The surface that this binder covered on the DUF3253 domain-containing protein from Hyphomicrobiales was part helix and part loop. Arginines and lysines dominated both parts, and among them lay a less polar patch formed by a proline, a threonine, a methionine, a valine and a tyrosine.

The target sequence was: MTSAAEIEAQMRQRLLGLDEGRSIDPTELARALAGPDEKVWRRLMGPIRGTAIRLALAGDATILRKGKQADPNDFKGVYRIGRPSEAVE

The starting minibinder, 83 residues long, was: SSLTEEQREEIIAIILREVPPYIRKVLAEDEVSEKEMELLAAEAGYEAVMKHVSFPLSEEQENQMIDIVDEYAARLVKEAFAQ

A model of the two together, with the target as the first chain:
């Protein structure tokens, strides 16, 4: 049973280990959490998206579409989860 | 380089072949909102193209393919929920 807290912990762990220029595939995260059975892991896709948005709004991640930052409050379609943007001083 | 017309047609064909049966399967098995189904359909369309496309996609071509997947997944889901 995969909880929202477990999703967030795994997402944060992967972000910390993420090489520069890389991103997290939400489907790969879902499979890692729930195993290879599509019927099982697909149910995590909504919760994963919600967690990604929440972290992005907190400044702890970015929503990426086609390699560019997207608005966490207003995006659709295929996306990736990236490292937080660094503010210019 | 950009997708050729033939490459674009192949990608669309994969989406139209693979995504509608997936939408029907999910809706038969689960209660999902239209927004949740759109998310799932877009991801399924992307995976279907990556699995079945007959040529390697460059970064530029993959970005173009993502635009196609997003468009057709949204359309197919909207049609499924309109019925």
């Amino acid at each position: 049973m995969t909880s929202a807290a477990e999703i967030e912990a795994q997402m944060r762990q992967r972000l910390l280990g993420l090489d520069e220029g890389r991103s997290i595939d939400p489907t790969e995260l879902a499979r890692a959490l729930a195993g290879p059975d599509e019927k099982v892991w697909r149910r995590l896709m909504g919760p994963i998206r919600g967690t990604a948005i929440r972290l992005a709004l907190a400044g702890d991640a970015t929503i990426l579409r086609k390699g560019k930052q997207a608005d966490p409050n207003d995006f659709k379609g295929v996306y990736r989860i990236g490292r937080p943007s660094e503010a210019v001083e | 380089s950009s997708l050729t017309e033939e490459q674009r047609e192949e990608i669309i064909a994969i989406i139209l072949r693979e995504v509608p049966p997936y939408i029907r399967k999910v809706l038969a098995e689960d209660e999902v909102s239209e927004k949740e189904m759109e998310l799932l359909a877009a991801e399924a369309g992307y995976e279907a193209v990556m699995k079945h496309v007959s040529f390697p996609l460059s970064e530029e071509q993959e970005n173009q393919m993502i635009d196609i997947v997003d468009e057709y997944a949204a359309r197919l889901v909207k049609e499924a929920f309109a019925q």

All structures and effects on binding described here were computed, not measured.

In the starting model, the binder's first helix placed Tyr22 and Lys25 against target Glu38, and Val26 and Glu29 against target Arg42. Asp30, in the following loop, paired with target Arg42 and Arg43. The second helix crossed target Met45 and Val78, while the third offered Asp67 and Asp70 to target Lys66 and Arg65, respectively. Each design was made by mutating the best binder so far, called the template, and was compared with it.

The first design combined E47W, N63E and I66E, and predicted affinity fell. Binder Glu47 had formed a salt bridge with target Arg31, while Asn63 and Ile66 had rested against target Lys66. Ile66 also touched target Val78, so a carboxylate there may have been a poor substitute for hydrocarbon. The mutant could not be placed reliably on the target, leaving its own contacts unknown.

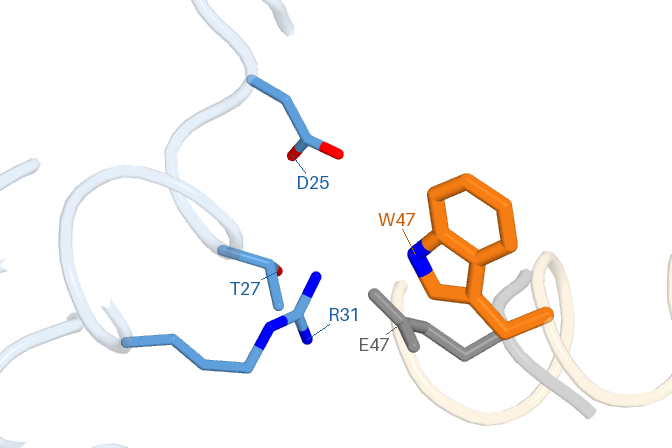
The E47W site is shown with the old side chain in gray, the new one in orange, and target Asp25, Thr27 and Arg31 in blue. Here and below, any dashes link polar atoms that lie close in one sampled model; the text counts only contacts that most of the models share.

With V26D and D70L, the design came out behind in the prediction. Binder Val26 had leaned on target Arg42, and Asp70 had both paired with target Arg65 and hydrogen-bonded to the backbone of Val78. Leucine could supply neither polar interaction, a plausible cost, although the new binding geometry was uncertain.

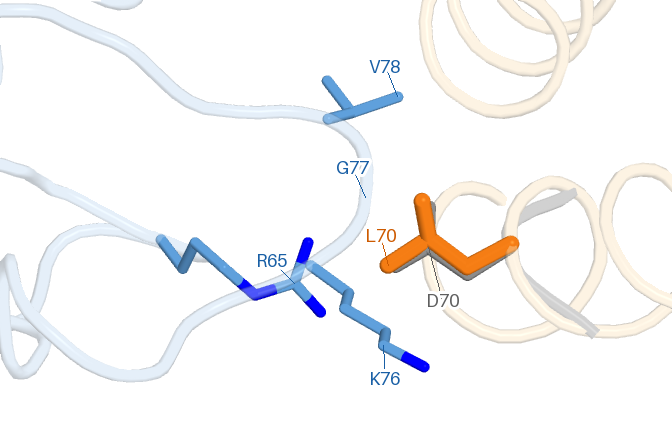
D70L is overlaid on the template's pose beside target Arg65, Gly77 and Val78.

L39K and V69D together were expected to reduce affinity. Binder Leu39 had lain against target Met45 and Arg49, so lysine would have brought one positive charge toward another. Val69 had only grazed target Val78, and aspartate there might instead have disturbed the binder's own packing. No dependable complex emerged to distinguish these possibilities.

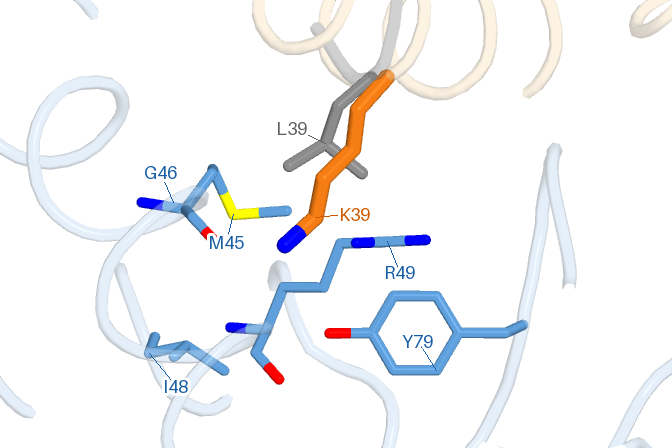
L39K is superimposed on the template's pose near target Met45, Arg49 and Tyr79.

When E43F, N63Q and D70V were introduced, computed binding went down. Binder Glu43 had touched target Met45, and Asn63 target Lys66, but where their replacements lay was unresolved. Valine at position 70 removed the carboxylate that had engaged target Arg65, which may have outweighed anything the phenylalanine offered.

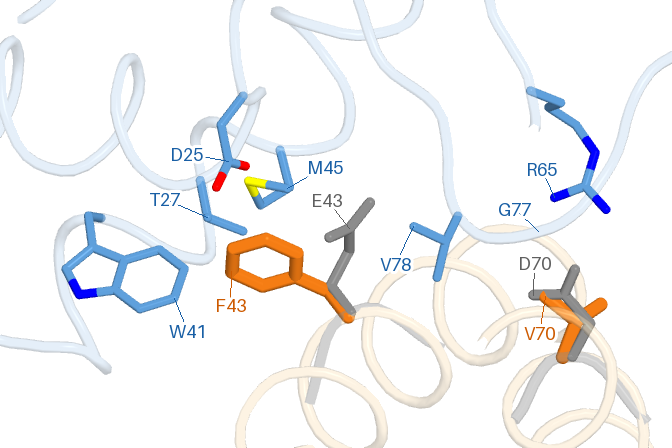
E43F and D70V are laid onto the template's pose with target Thr27, Met45, Arg65 and Val78.

The next design carried L39D, E47G and N63D, and predicted affinity rose sharply. Binder Asp39 exchanged the leucine's packing for a salt bridge with target Arg49. Gly47 gave up the bridge to target Arg31 but also removed a negative charge from beside target Asp25, while Asp63 lay against target Lys66 as asparagine had. Binder Glu43, though unmutated, left target Met45, gaining contact with Val78 and a hydrogen bond to the backbone of Tyr79. Better charge matching probably contributed, even though binder Lys35 now sat near target Arg49, but no single mutation could be credited. This design became the template.

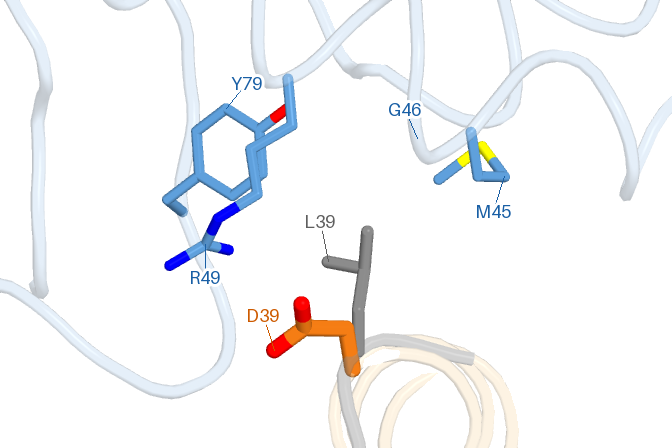
L39D is shown with target Met45, Arg49 and Tyr79.

Y22H, D30E and L40Q put the design far behind the new template in the prediction. Binder Tyr22 had hydrogen-bonded to target Glu38, Asp30 had bridged target Arg42 and Arg43, and Leu40 had nestled against target Arg42 and Met45. A shorter ring, a longer acid or a polar replacement for leucine could each have spoiled the fit, but the model was too uncertain to show which.

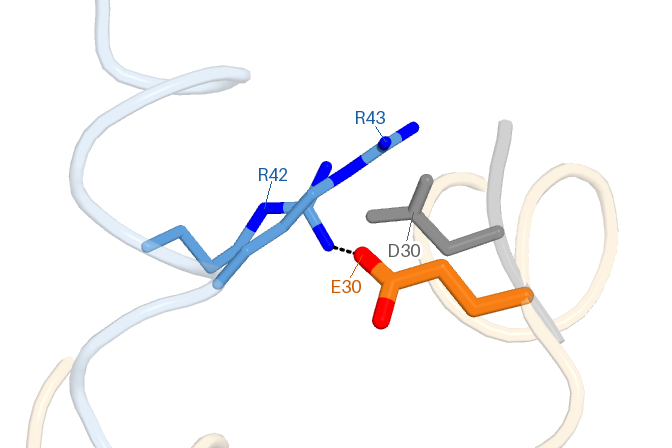
D30E appears beside target Arg42 and Arg43.

E43L with D70E left predicted affinity essentially unchanged. Binder Leu43 still touched target Thr27 and Val78 and avoided the glutamate's repulsion from Asp25, but it lacked the hydrogen bond to Tyr79 and a salt bridge to Arg80. Binder Glu70 preserved the aspartate's contacts, including the bridge to target Arg65. Among other adjustments, binder Glu38 paired with target Lys76, and binder Asp39 hydrogen-bonded to the backbone of target Gly77. Gains and losses apparently balanced, and the template was retained.

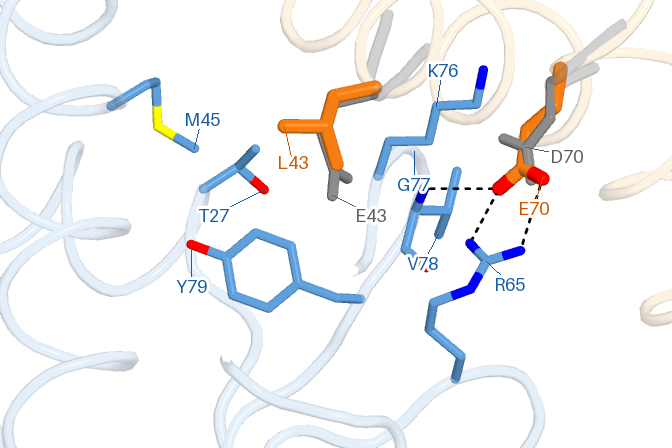
E43L and D70E are shown among target Thr27, Arg65, Gly77, Val78 and Tyr79.

After K25H, D30I and D63N, computed binding went down steeply. Binder Lys25 had paired with target Glu38, and Asp30 with target Arg42 and Arg43. Neither a mostly neutral histidine nor an isoleucine was likely to replace those attractions, and the return to Asn63 removed an acid near target Lys66. The prediction settled on no clear arrangement.

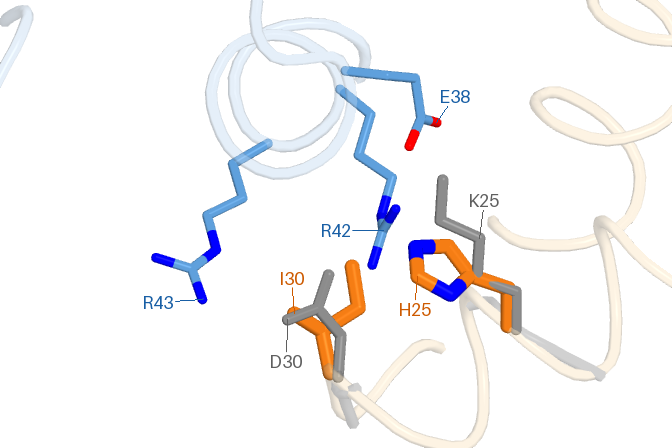
K25H and D30I are overlaid on the template's pose with target Glu38, Arg42 and Arg43.

A design bearing Y22G, E29D and D39N was expected to reduce affinity greatly. Its contacts could not be assigned, but glycine deleted the ring that had met target Glu38, and aspartate shortened the acid that had reached target Arg42. Asparagine at position 39 kept roughly the shape of aspartate without its charge, presumably weakening the attraction to target Arg49.

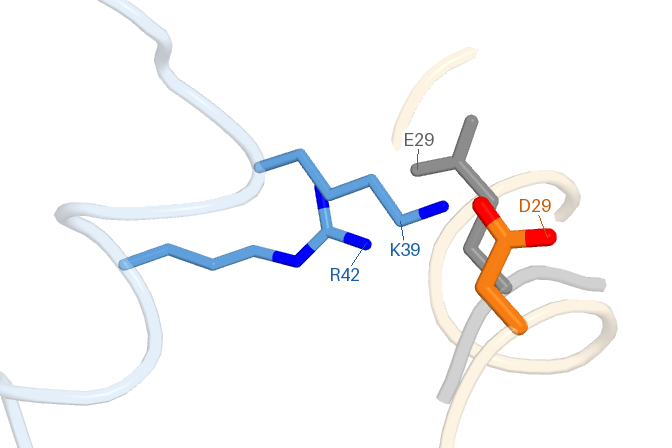
E29D is placed on the template's pose next to target Lys39 and Arg42.

E29T, L40D and D70N brought a large fall in predicted affinity. The binder lost acids that had paired with target Arg42 and Arg65 and acquired one where Leu40 had touched target Arg42 and Met45. No trustworthy pose resulted, but the outcome suggested that the placement of negative charge mattered, even on so basic a surface.

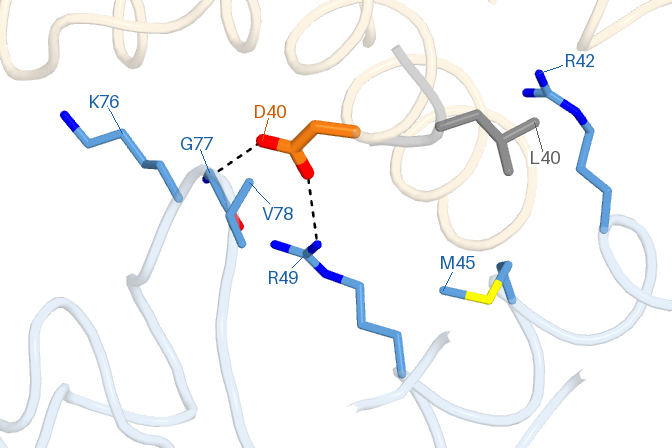
L40D is shown with target Arg42, Met45, Arg49 and Val78.

The pair D30R and E43S came out far behind in the prediction. Arginine at binder position 30 would have faced target Arg42 and Arg43, turning attraction into repulsion. Serine was probably too short to reproduce the contacts of Glu43 with target Val78, Tyr79 and Arg80. Both inferences rested on the template, since the mutant's placement was doubtful.

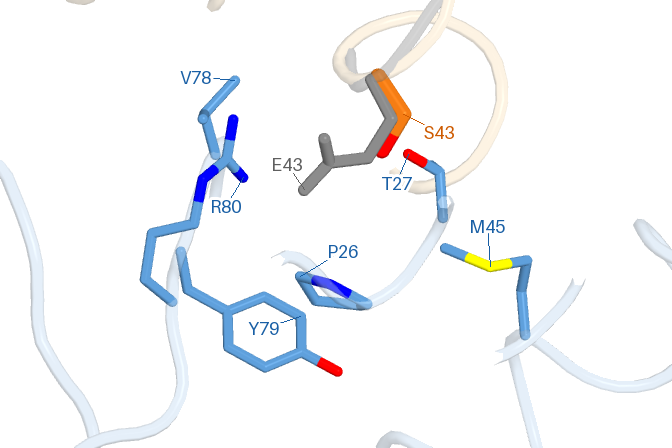
E43S is superimposed on the template's pose near target Thr27, Val78, Tyr79 and Arg80.

With D30L and K35M, computed binding dropped markedly. Methionine removed the binder's positive charge near target Arg49, in principle a relief, but leucine could not form the salt bridges of Asp30 with target Arg42 and Arg43. That loss seemed the likelier cause, though no reliable structure confirmed it.

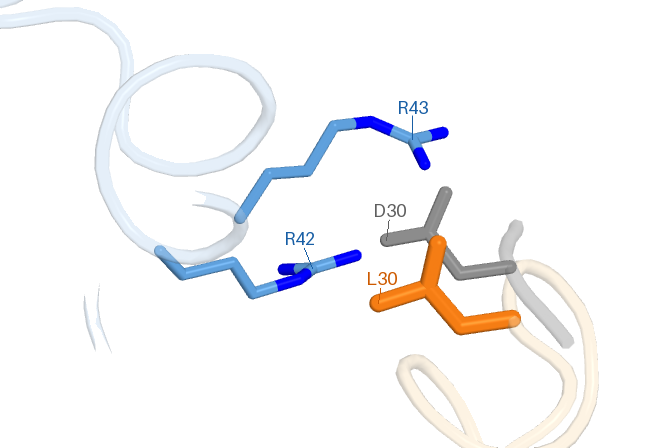
D30L is drawn beside target Arg42 and Arg43.

Combining E29Q, L40M and D70P made predicted affinity fall steeply and left the binding mode undefined. The acids facing target Arg42 and Arg65 were gone, and a more flexible side chain replaced the leucine beside target Met45. Proline, having no backbone amide hydrogen, may also have distorted the binder's third helix.

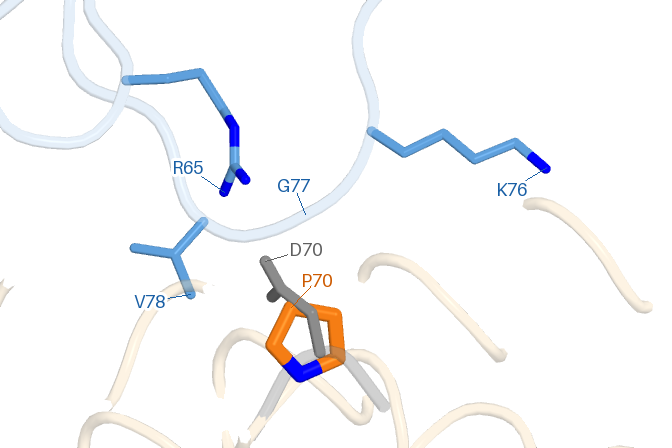
D70P is laid onto the template's pose with target Arg65, Gly77 and Val78.

K25N and A42H were expected to reduce affinity substantially. Binder Ala42 had fitted against target Gly77, where a close approach to the backbone may have left little room for a ring. Asparagine also lacked the charge with which Lys25 had engaged target Glu38. Neither new side chain could be located with confidence.

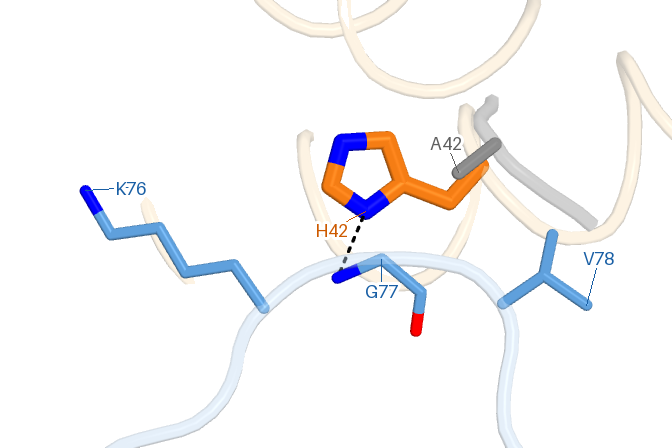
A42H appears with target Lys76, Gly77 and Val78.

The design containing Y22M, V26W and A42M fell far behind in the prediction. Methionine lacked the hydroxyl that binder Tyr22 had offered target Glu38, and the other mutations enlarged small residues lying against target Arg42 and Gly77. Crowding was a reasonable explanation, but remained conjecture without a well-defined complex.

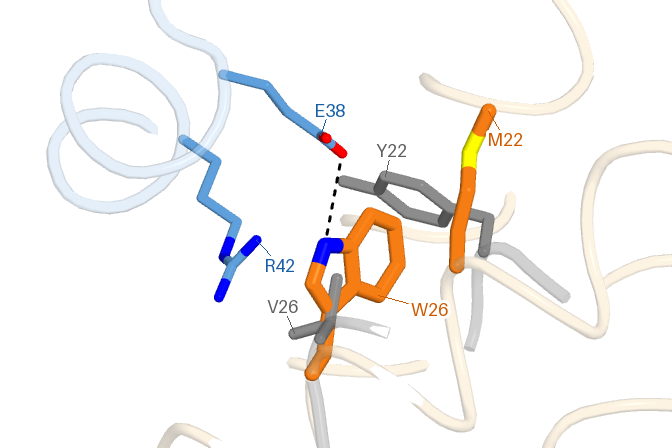
V26W and Y22M are shown with target Glu38 and Arg42.

For V26S, L40Y and Y46H, computed binding went down by a wide margin. All three altered binder packing residues: Val26 on target Arg42, Leu40 on target Arg42 and Met45, and Tyr46 on target Val78. The replacements, more polar and different in size, perhaps matched these surfaces less well, although their contacts were not established.

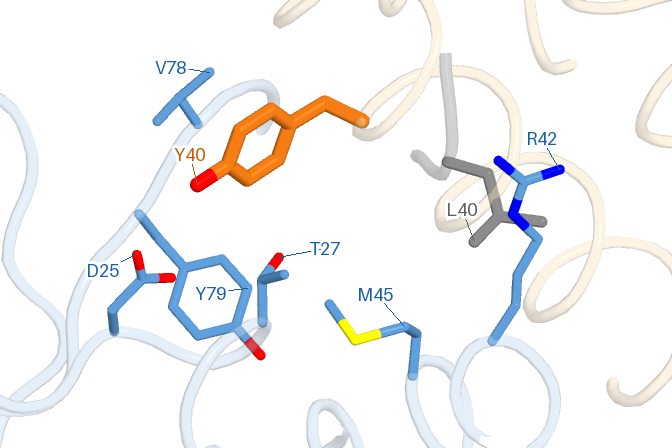
L40Y is drawn among target Thr27, Arg42, Met45 and Val78.

E43H and V69L together were expected to enhance affinity. Binder His43 kept contact with target Thr27 and Val78 and also lay against Pro26, Met45 and Tyr79. The glutamate's hydrogen bond and salt bridge disappeared, as did its repulsion from target Asp25. Binder Lys35 was no longer close to target Arg49, and binder Asp70 let go of target Gly77 and Val78. A flat, largely neutral ring plausibly suited this less polar patch. Leu69 only brushed target Val78, as valine had, so the contacts did not explain any contribution it made. Both mutations passed into the template.

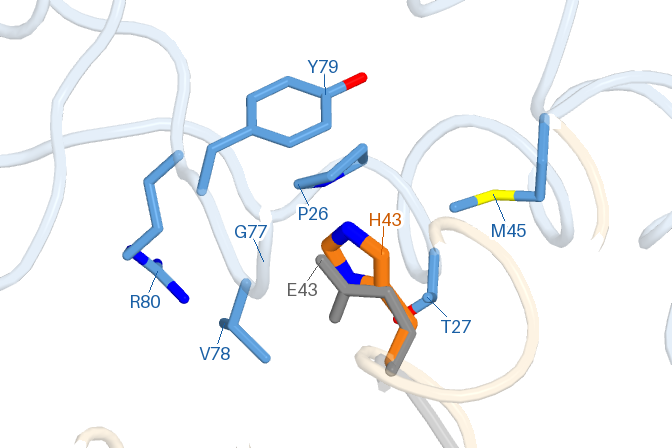
E43H is shown with target Pro26, Thr27, Met45, Val78 and Tyr79.

On that template, E29P, D30R and D63L caused a large drop in predicted affinity. Binder Glu29 and Asp30 had engaged target Arg42, with Asp30 also reaching Arg43, and binder Asp63 had touched target Lys66. The pose was uncertain, but removing these acids, adding a positive charge and putting proline in the first helix could all have hurt.

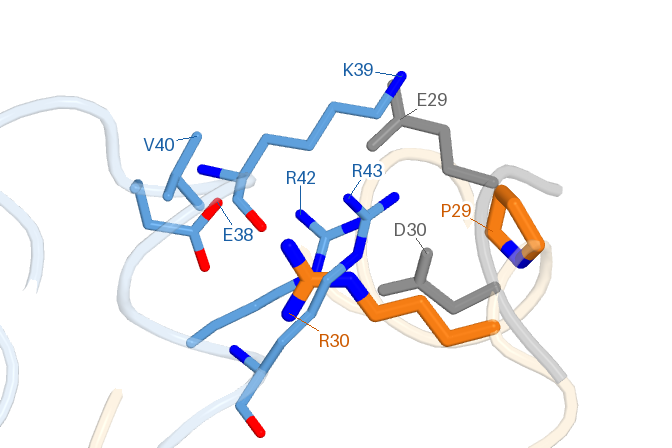
D30R and E29P are overlaid on the template's pose near target Lys39, Arg42 and Arg43.

The best design overall carried L39D, E43H, E47G, N63D and V69L. It came out far ahead of the starting binder in the prediction, with a confidently modelled interface.

Its sequence was: SSLTEEQREEIIAIILREVPPYIRKVLAEDEVSEKEMEDLAAHAGYGAVMKHVSFPLSEEQEDQMIDILDEYAARLVKEAFAQ

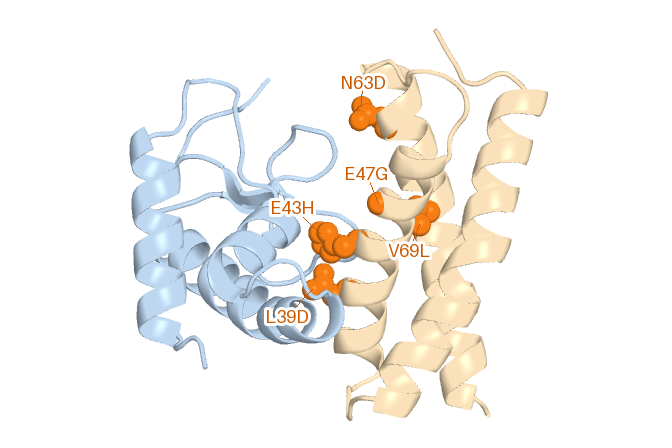
The whole final complex is shown with the target in pale blue, the binder in pale orange, and side chains that differ from the start as orange spheres.

The predictions favored a binder that met the target's basic residues with well-placed acids: Glu29 and Asp30 at target Arg42 and Arg43, Asp39 at target Arg49, Asp67 at target Lys66, and aspartate or glutamate at position 70 for target Arg65. They also favored uncharged packing, with binder Leu40 on target Met45, His43 across the patch from target Pro26 to Tyr79, and Tyr46 on target Val78. Compact side chains were retained at binder positions 26 and 42, while Tyr22 and Lys25 supplied a hydrogen bond and a positive charge to target Glu38.

Because mutations always came in groups, each preference remained an inference. On that evidence, the changes to avoid were replacing binder Asp30 or Leu40, even conservatively, removing the negative charge at positions 29, 39 or 70, and adding bulk at position 42, where the binder lay close to the target's backbone.